The target is a DUF86 domain-containing protein from the Bacteroidota/Chlorobiota group.

Target sequence: MFEEEEESNKVKKSALFIKANEIYVLVSKIASLIPEEDSLLSSFRDIIIEDAFTICSKVAGAYNSDIYEVRMESAVLIRKAALDLKLQYHNLKAFEFREIEYYPLIIGHIEEFRLLFLDWVDTFDETDKLEDEWGLFS

Starting nanobody, numbered sequentially along the chain: EVQLVESGGGLVQPGGSLRLSCAASGYTSSIFLMGWYRQAPGKGREFVAAITTSGNTAYADSVKGRFTISRDNSKNTVYLQMNSLRAEDTAVYYCAADRLKGPLMDYWGQGTQVTVSS

Predicted starting complex, target first:
């Protein structure tokens, strides 16, 4: 299902997407402080950027979907990316990222996102289920 | 097009307190994050504390438990309450602000001197 321009504009105004975008922007700014020449830190840089992008892209793709399985599958991927993003604090700290003291800002934004996410998940309607030939949502 | 004005610096004895203020003016609706940095003589500028418009905070380990950052969104003003001050807190304190777009902390104030000495 392709997202149309009107639906794209509606999701971009949602509190859920706005917070996801704030996480992505903040992660991108903090990741830019990770030295490129440090191979261990730079791999963590790529991971946190990818996790933040996943949150944004999955919100954008699923927010207006009518299909329960699509919304729930995206929600599971969003939750994983958000949890992984929070936990990355420990790796960056252990490998002595100089600017680690900014990372609590990301964690705080993830918590705000989580509260909005709960409101979004509460809208999922199981009566909109489709048969899943892989057996995950039956 | 954002201007930041710090105030509240001064001379204080060890163990004392100061409250710094930073008033933002201009196109303040674009501000996403505000914070405090400091620079002691002979050292680089270091992060002290930051606060988002929603109230999420971060602190340098050296100031946790002694300093508190807070924000009055209605006045576009950020405060740094500094308690239990030590000689090593002596520095020029800079207010900084960040827009949603652009590099981290792309607006800076002129700085206010904090001196902790007996």
């Amino acid at each position: 299902m392709f997202e149309e321009e009107e639906e794209s504009n509606k999701v971009k105004k949602s509190a859920l997407f706005i917070k996801a975008n704030e996480i992505y922007v903040l992660v991108s700014k903090i990741a830019s402080l990770i030295p490129e020449e440090d191979s261990l830190l730079s791999s963590f840089r790529d991971i946190i950027i990818e996790d933040a992008f996943t949150i944004c892209s999955k919100v954008a793709g699923a927010y207006n979907s009518d299909i329960y399985e699509v919304r729930m599958e995206s929600a599971v991927l969003i939750r994983k990316a958000a949890l992984d993003l929070k936990l990355q604090y420990h790796n960056l700290k252990a490998f002595e990222f100089r600017e680690i003291e900014y990372y609590p800002l990301i964690i705080g934004h993830i918590e705000e996102f989580r509260l909005l996410f709960l409101d979004w998940v509460d809208t999922f309607d199981e009566t909109d289920k489709l048969e899943d030939e892989w057996g995950l949502f039956s | 097009e954002v201007q930041l004005v710090e105030s509240g610096g001064g001379l204080v004895q060890p163990g004392g307190s100061l409250r710094l203020s930073c008033a933002a003016s201009g196109y303040t609706s674009s501000i996403f994050l505000m914070g405090w940095y400091r620079q002691a003589p002979g050292k680089g500028r270091e992060f002290v504390a930051a606060i988002t418009t929603s109230g999420n905070t971060a602190y340098a380990d050296s100031v946790k438990g002694r300093f508190t950052i807070s924000r009055d969104n209605s006045k576009n003003t950020v405060y740094l309450q500094m308690n239990s001050l030590r000689a090593e807190d002596t520095a020029v304190y800079y207010c900084a602000a960040d827009r949603l777009k652009g590099p981290l902390m792309d607006y800076w104030g002129q700085g206010t001197q904090v001196t902790v000495s007996s």

Every structure and binding outcome here is a prediction, and nothing has been measured.

## Design 1: Asn56Val

Would Asn56Val, in the binder's CDR2, be a gain or a loss for predicted binding? A large gain. Asn56 lies against target Gly108 and hydrogen-bonds to Glu112. Valine gives up that bond but nestles against target Leu105, Gly108, His109 and Glu112, while binder Thr52 gains a hydrogen bond to His109. Glycine's lack of a side chain probably leaves a shallow hollow in the helix that suits a compact nonpolar group. This becomes the working design.

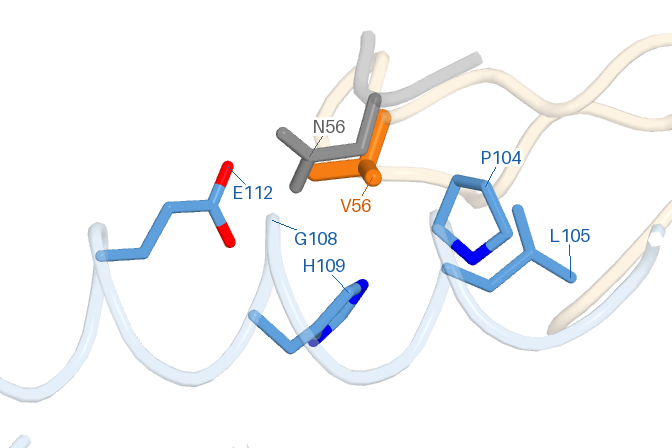
Asn56Val, with the old side chain in gray, the new one in orange, and target Pro104, Leu105, Gly108, His109 and Glu112 in blue. The close-ups each come from a single predicted structure, whose polar contacts are dashed; the text follows the consensus of the predictions, so the two can differ.

## Design 2: Val56Asp

Judge the Val56Asp variant: does predicted binding drop? Yes, sharply, and the binder can no longer be placed reliably on the target. Aspartate is close to valine in size, but burying its negative charge beside target Leu105 and Glu112 is likely to be costly. Val56 stays.

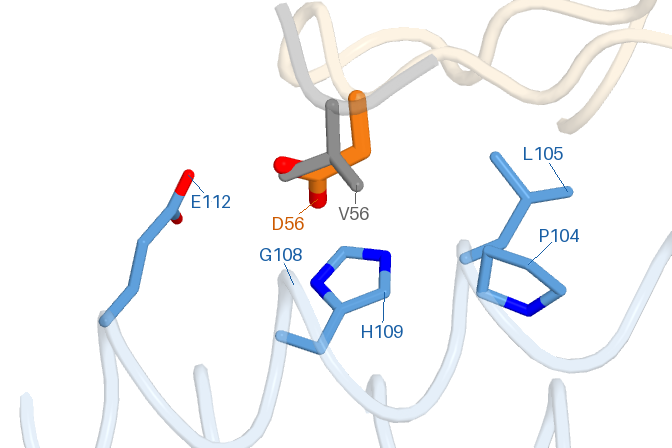
Val56Asp beside target Leu105, Gly108, His109 and Glu112.

## Design 3: Leu33Ile

Is modelled binding worse or better with Leu33Ile in CDR1? Much better. The binder's leucine touches target Leu105, whereas isoleucine also reaches Leu26. Elsewhere, binder Ala58 gains contact with target Pro104, and binder Asp98 stops packing against target Lys29 but keeps their salt bridge. Branching nearer the backbone seems to fit this hydrophobic patch better. Ile33 joins Val56 in the working design.

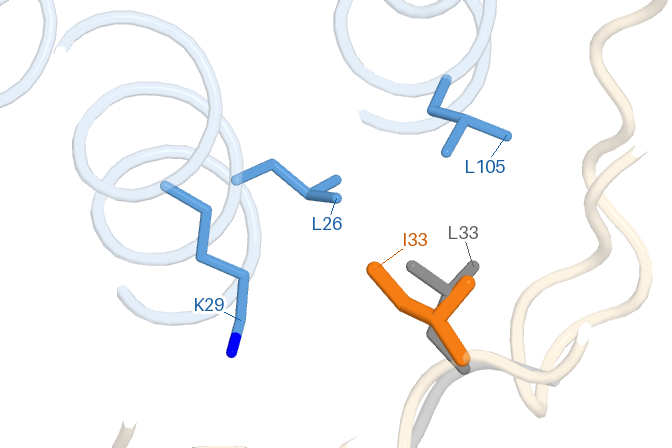
Leu33Ile with target Leu26, Lys29 and Leu105.

## Design 4: Val56Ser

Does predicted binding survive Val56Ser intact? No, it weakens greatly. Valine rests on target Leu105, Gly108 and His109. Serine rests only on Gly108 and hydrogen-bonds to the backbone of Leu105, which apparently cannot repay the lost nonpolar contact. The edit is dropped.

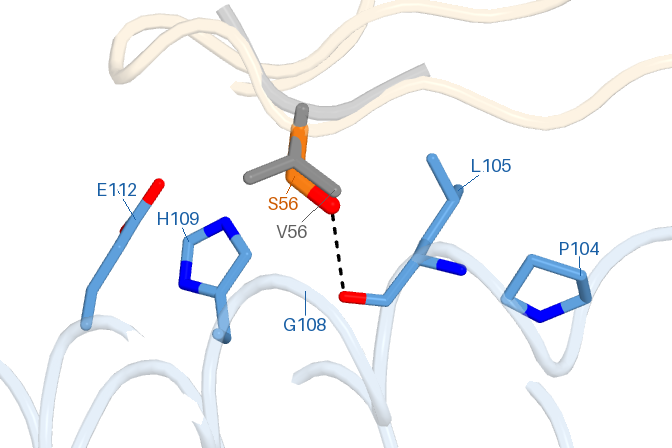
Val56Ser near target Leu105, Gly108 and His109.

## Design 5: Ala50Arg

Would Ala50Arg in CDR2 be a gain or a loss for computed binding? A heavy loss. Alanine only grazes target Leu105, and the arginine variant yields no trustworthy complex. A long, charged side chain probably lacks room beside this hydrophobic surface, so Ala50 remains.

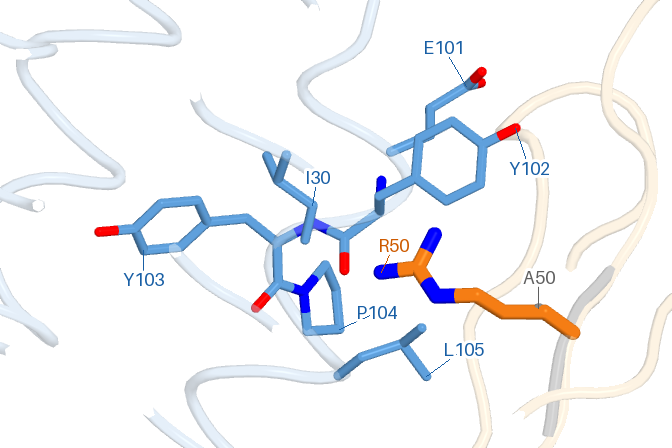
Ala50Arg overlaid on the working design's pose, with target Ile30, Glu101, Tyr102, Tyr103, Pro104 and Leu105.

## Design 6: Val56Tyr

Judge Val56Tyr: does expected binding fall? Yes, steeply. Valine's fit against target Leu105, Gly108 and His109 gives way to an uncertain binding arrangement. The aromatic ring is probably too large for the space over Gly108, and the working design keeps valine.

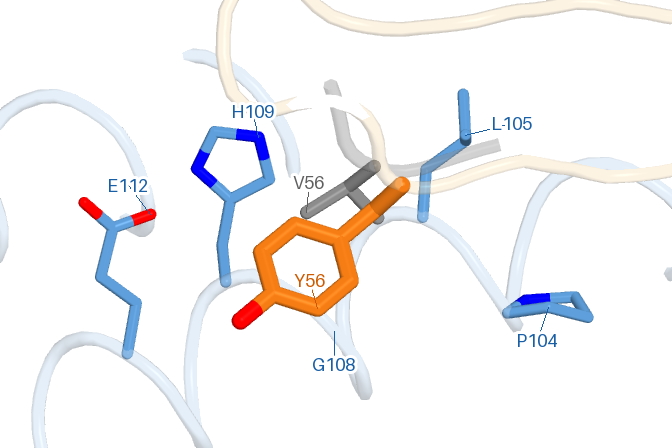
Val56Tyr with target Leu105, Gly108, His109 and Glu112.

## Design 7: Pro103Ser

Is predicted binding worse or better with Pro103Ser in CDR3? Much worse. Proline only brushes target Lys29, and serine adds a backbone hydrogen bond to it, so the contacts do not explain the loss. Proline's rigid ring may help hold the loop in shape. Pro103 is kept.

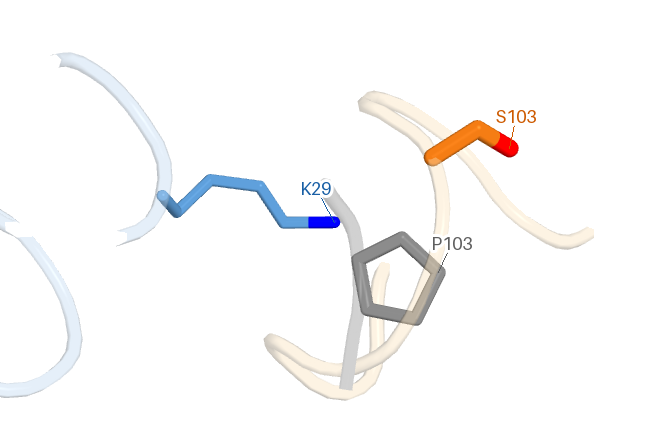
Pro103Ser beside target Lys29.

## Design 8: Val56Asn

Does modelled binding survive Val56Asn, a return to the starting residue? No, it weakens markedly. Asparagine touches target Gly108 and His109 and hydrogen-bonds to His109 and Glu112, but lets go of Leu105. Binder Ser54 loses its bond to His109 and binder Ala58 leaves target Pro104, although binder Asp98 again lies against target Lys29. Polar bonds here seem a poor trade for a close nonpolar fit. Val56 stays.

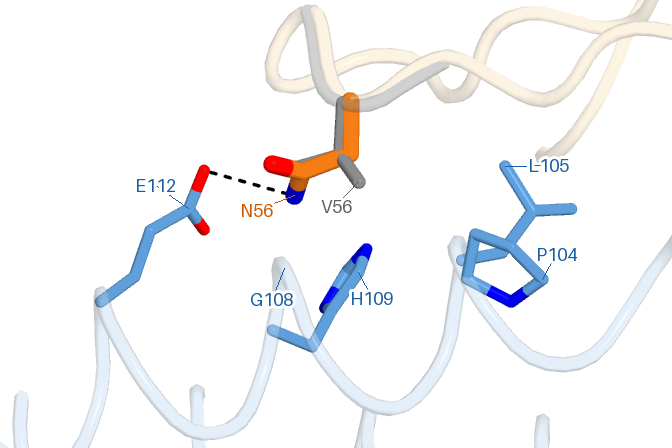
Val56Asn among target Pro104, Leu105, Gly108, His109 and Glu112.

## Design 9: Ser54Asn

Would Ser54Asn in CDR2 be a gain or a loss for predicted binding? A large loss. Serine hydrogen-bonds to target His109 and Glu112. Asparagine bonds to target Glu22 and Glu112 but merely leans on His109, suggesting that the short hydroxyl is better placed to link the histidine and Glu112. Ser54 remains.

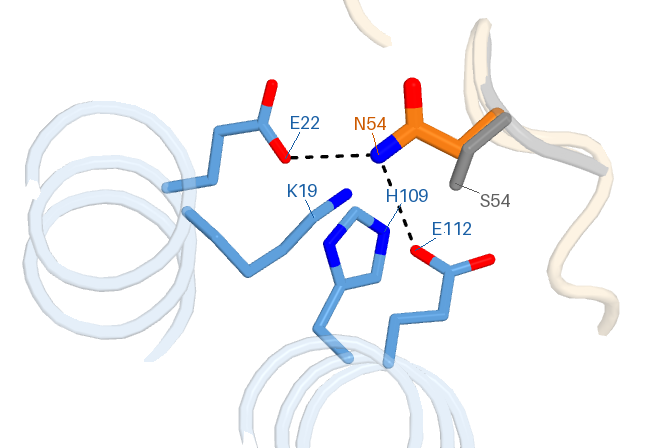
Ser54Asn with target Lys19, Glu22, His109 and Glu112.

## Design 10: Ser54Pro

Judge the Ser54Pro variant: does computed binding drop? Yes, by a lot. Proline touches target His109 but has no hydroxyl to bond with it or Glu112, and it may also distort the loop. Binder Phe32 loses target Glu22, and binder Asp61 parts from target Glu101. New CDR3 contacts with target Leu33 and Tyr102 evidently do not compensate, and the edit is set aside.

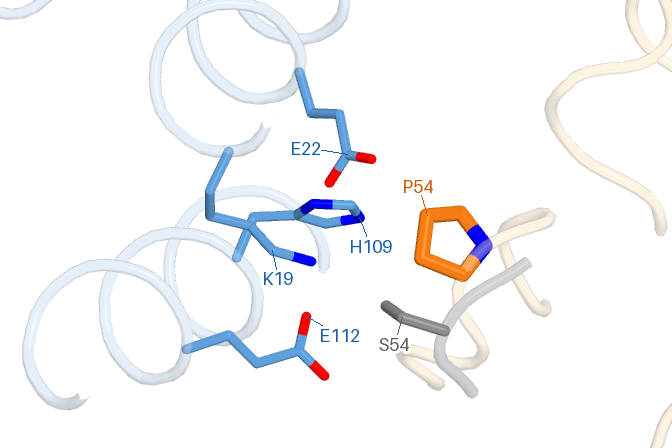
Ser54Pro near target Glu22, His109 and Glu112.

## Design 11: Phe32Glu

Is expected binding worse or better with Phe32Glu in CDR1? Far worse. The phenyl ring covers target Glu22, Val25, Leu26 and His109, whereas glutamate finds no lasting partner. CDR3 gains contacts with target Lys29 and Leu33, but binder Ser54 and Asp61 lose their respective bonds to target His109 and Glu101. Lost packing is the likely cause, perhaps along with repulsion from Glu22. Phe32 stays.

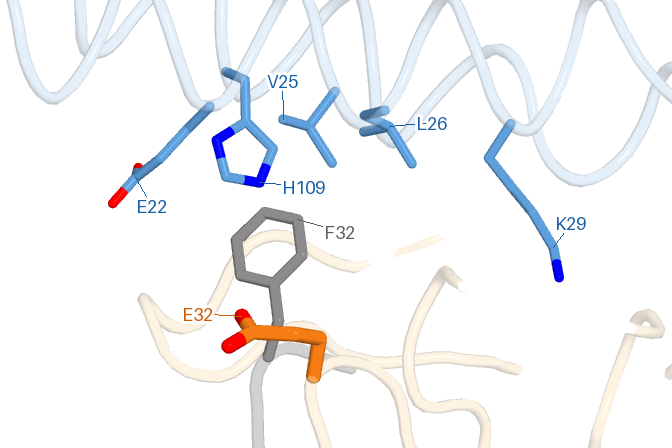
Phe32Glu with target Glu22, Val25, Leu26, Lys29 and His109.

## Design 12: Tyr59Asp

Does predicted binding survive Tyr59Asp in CDR2 intact? Yes, essentially intact. Tyrosine only skims target Glu101, and aspartate makes no consistent contact, while binder Asp98 regains packing against target Lys29. Position 59 appears peripheral. With no clear gain, the working design keeps Tyr59.

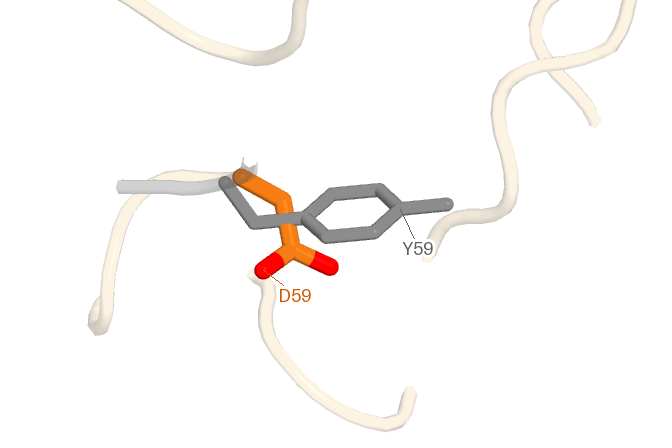
Tyr59Asp, with no target residue near enough to be drawn.

## Design 13: Thr57Val

Would Thr57Val in CDR2 be a gain or a loss for modelled binding? Neither one. Threonine and valine have similar shapes, and each makes only glancing contact with target Pro104 and Leu105. The hydroxyl seems to matter little here, and the edit is not carried forward.

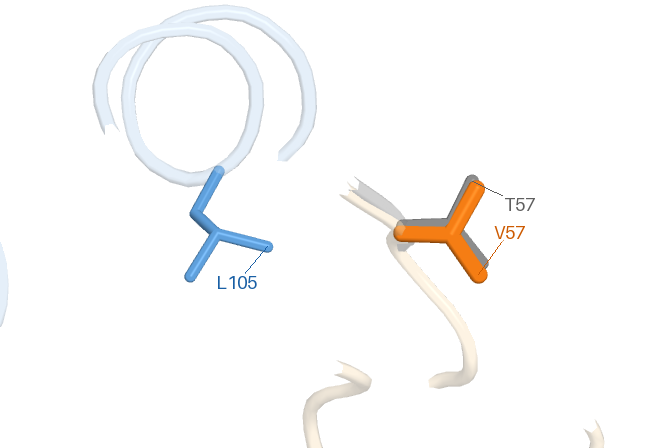
Thr57Val beside target Leu105.

## Design 14: Thr52Val

Judge Thr52Val, also in CDR2: does predicted binding drop? Yes, it plunges. Thr52 sits against target Leu105 and His109 and hydrogen-bonds to the histidine, while the valine variant has no dependable placement. Since valine preserves the shape but replaces the hydroxyl with a methyl, that bond probably matters. Thr52 stays.

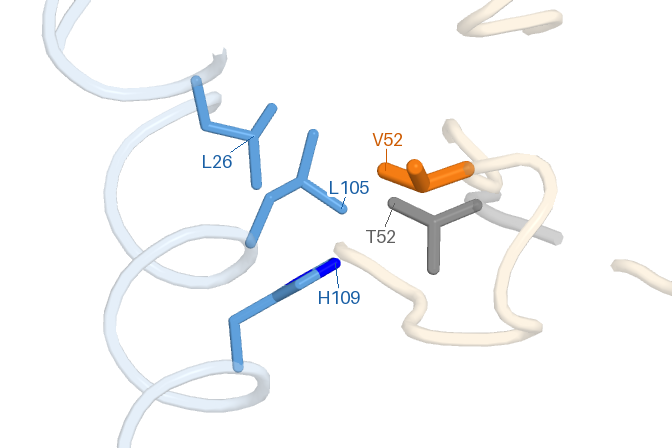
Thr52Val with target Leu26, Leu105 and His109.

## Design 15: Asp98Ile

Is computed binding worse or better with Asp98Ile in CDR3? Much worse. Aspartate forms a salt bridge with target Lys29, and with isoleucine no convincing complex emerges. A hydrophobic replacement presumably leaves the lysine's charge without its partner. Asp98 is retained.

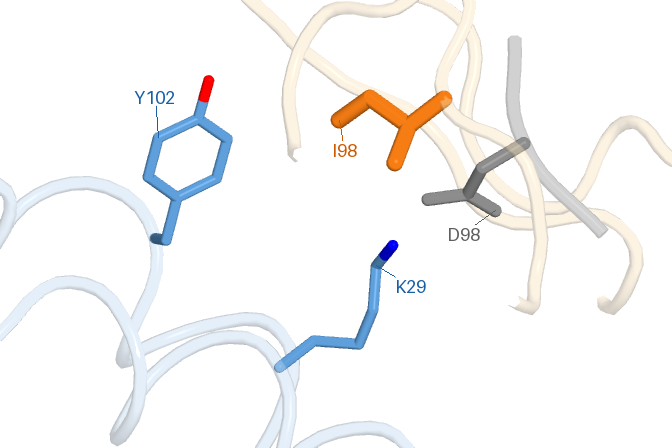
Asp98Ile near target Lys29 and Tyr102.

## Design 16: Lys101Asn

Does predicted binding survive Lys101Asn in CDR3 intact? Yes, and it improves. The binder's lysine lightly touches target Lys29, while asparagine grazes target Val25. Binder Ile33 now reaches Lys29, and binder Leu104 meets target Leu33. Asparagine's own contact explains little, but removing a positive charge near Lys29 may let the loop settle more closely. Asn101 enters the working design.

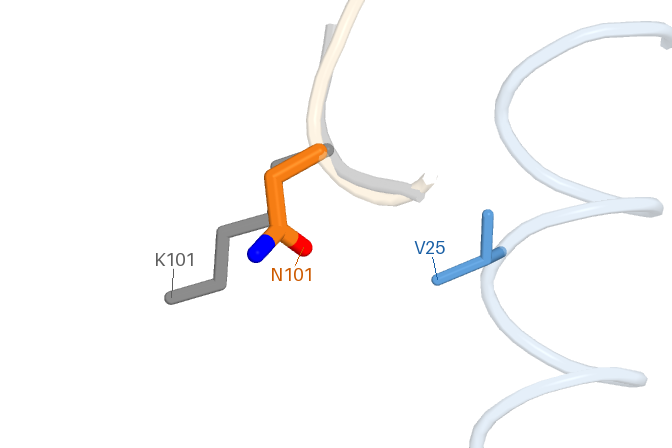
Lys101Asn beside target Val25.

## Design 17: Thr52Ile

Would Thr52Ile be a gain or a loss for expected binding? A loss. Isoleucine keeps contact with target Leu105 and His109 and adds Leu26, but like valine it cannot supply threonine's hydrogen bond. It may also crowd its neighbours: binder Ile33 loses Leu26, and binder Phe32 trades target Val25 and His109 for Lys29. Thr52 remains.

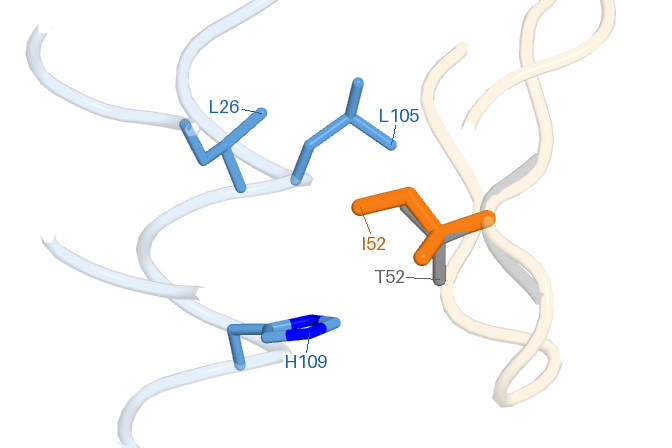
Thr52Ile among target Leu26, Leu105 and His109.

## Design 18: Ser54Tyr

Judge the Ser54Tyr variant: does modelled binding fall? Yes, sharply. Tyrosine lies against target Glu22 and hydrogen-bonds to it, abandoning serine's bonds to His109 and Glu112. As with asparagine and proline, the new contacts do not seem to replace that link. The edit is dropped.

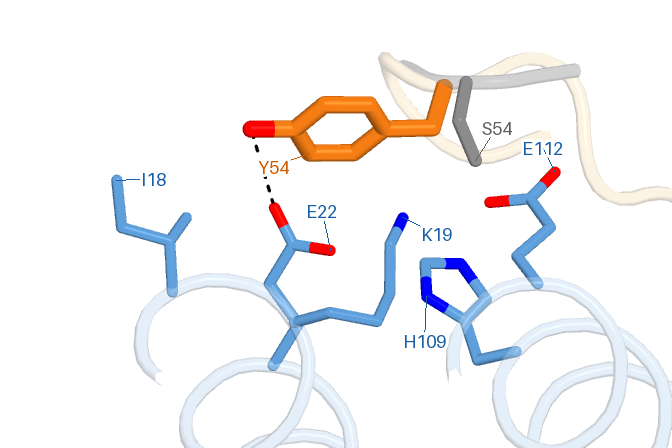
Ser54Tyr with target Ile18, Lys19, Glu22, His109 and Glu112.

## What this target wants

The best design carries Leu33Ile, Asn56Val and Lys101Asn. Its interface is modelled with confidence, and it is predicted to bind far better than the starting nanobody.

Final sequence: EVQLVESGGGLVQPGGSLRLSCAASGYTSSIFIMGWYRQAPGKGREFVAAITTSGVTAYADSVKGRFTISRDNSKNTVYLQMNSLRAEDTAVYYCAADRLNGPLMDYWGQGTQVTVSS

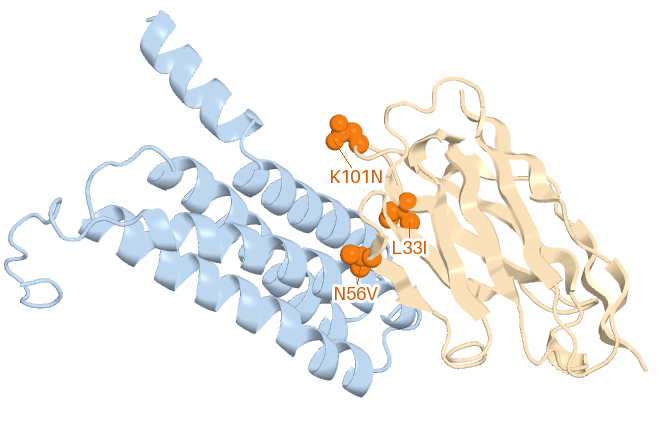
The final complex, with the target in pale blue, the binder in pale orange, and the side chains from Leu33Ile, Asn56Val and Lys101Asn as orange spheres.

The predictions favor closely fitted nonpolar side chains on the target's helices: binder Val56 over Leu105, Gly108 and His109, binder Ile33 between Leu26 and Leu105, and the ring of binder Phe32 across Glu22, Val25, Leu26 and His109. Framework residues Tyr37 and Phe47 also meet target Tyr102, though no edit tests them.

They also favor specific polar partners. Small hydroxyl side chains at binder positions 52 and 54 bond to target His109, with Ser54 reaching Glu112 as well. Target Lys29 pairs with binder Asp98 and the CDR3 backbone, and that loop does better with proline kept at 103 and asparagine in place of lysine at 101.

The predictions argue against polar or bulky residues at binder position 56, arginine at 50, glutamate at 32, and giving up the polar bonds of positions 52, 54 or 98 for other contacts. Positions 57 and 59 tolerate the edits tried but gain nothing from them.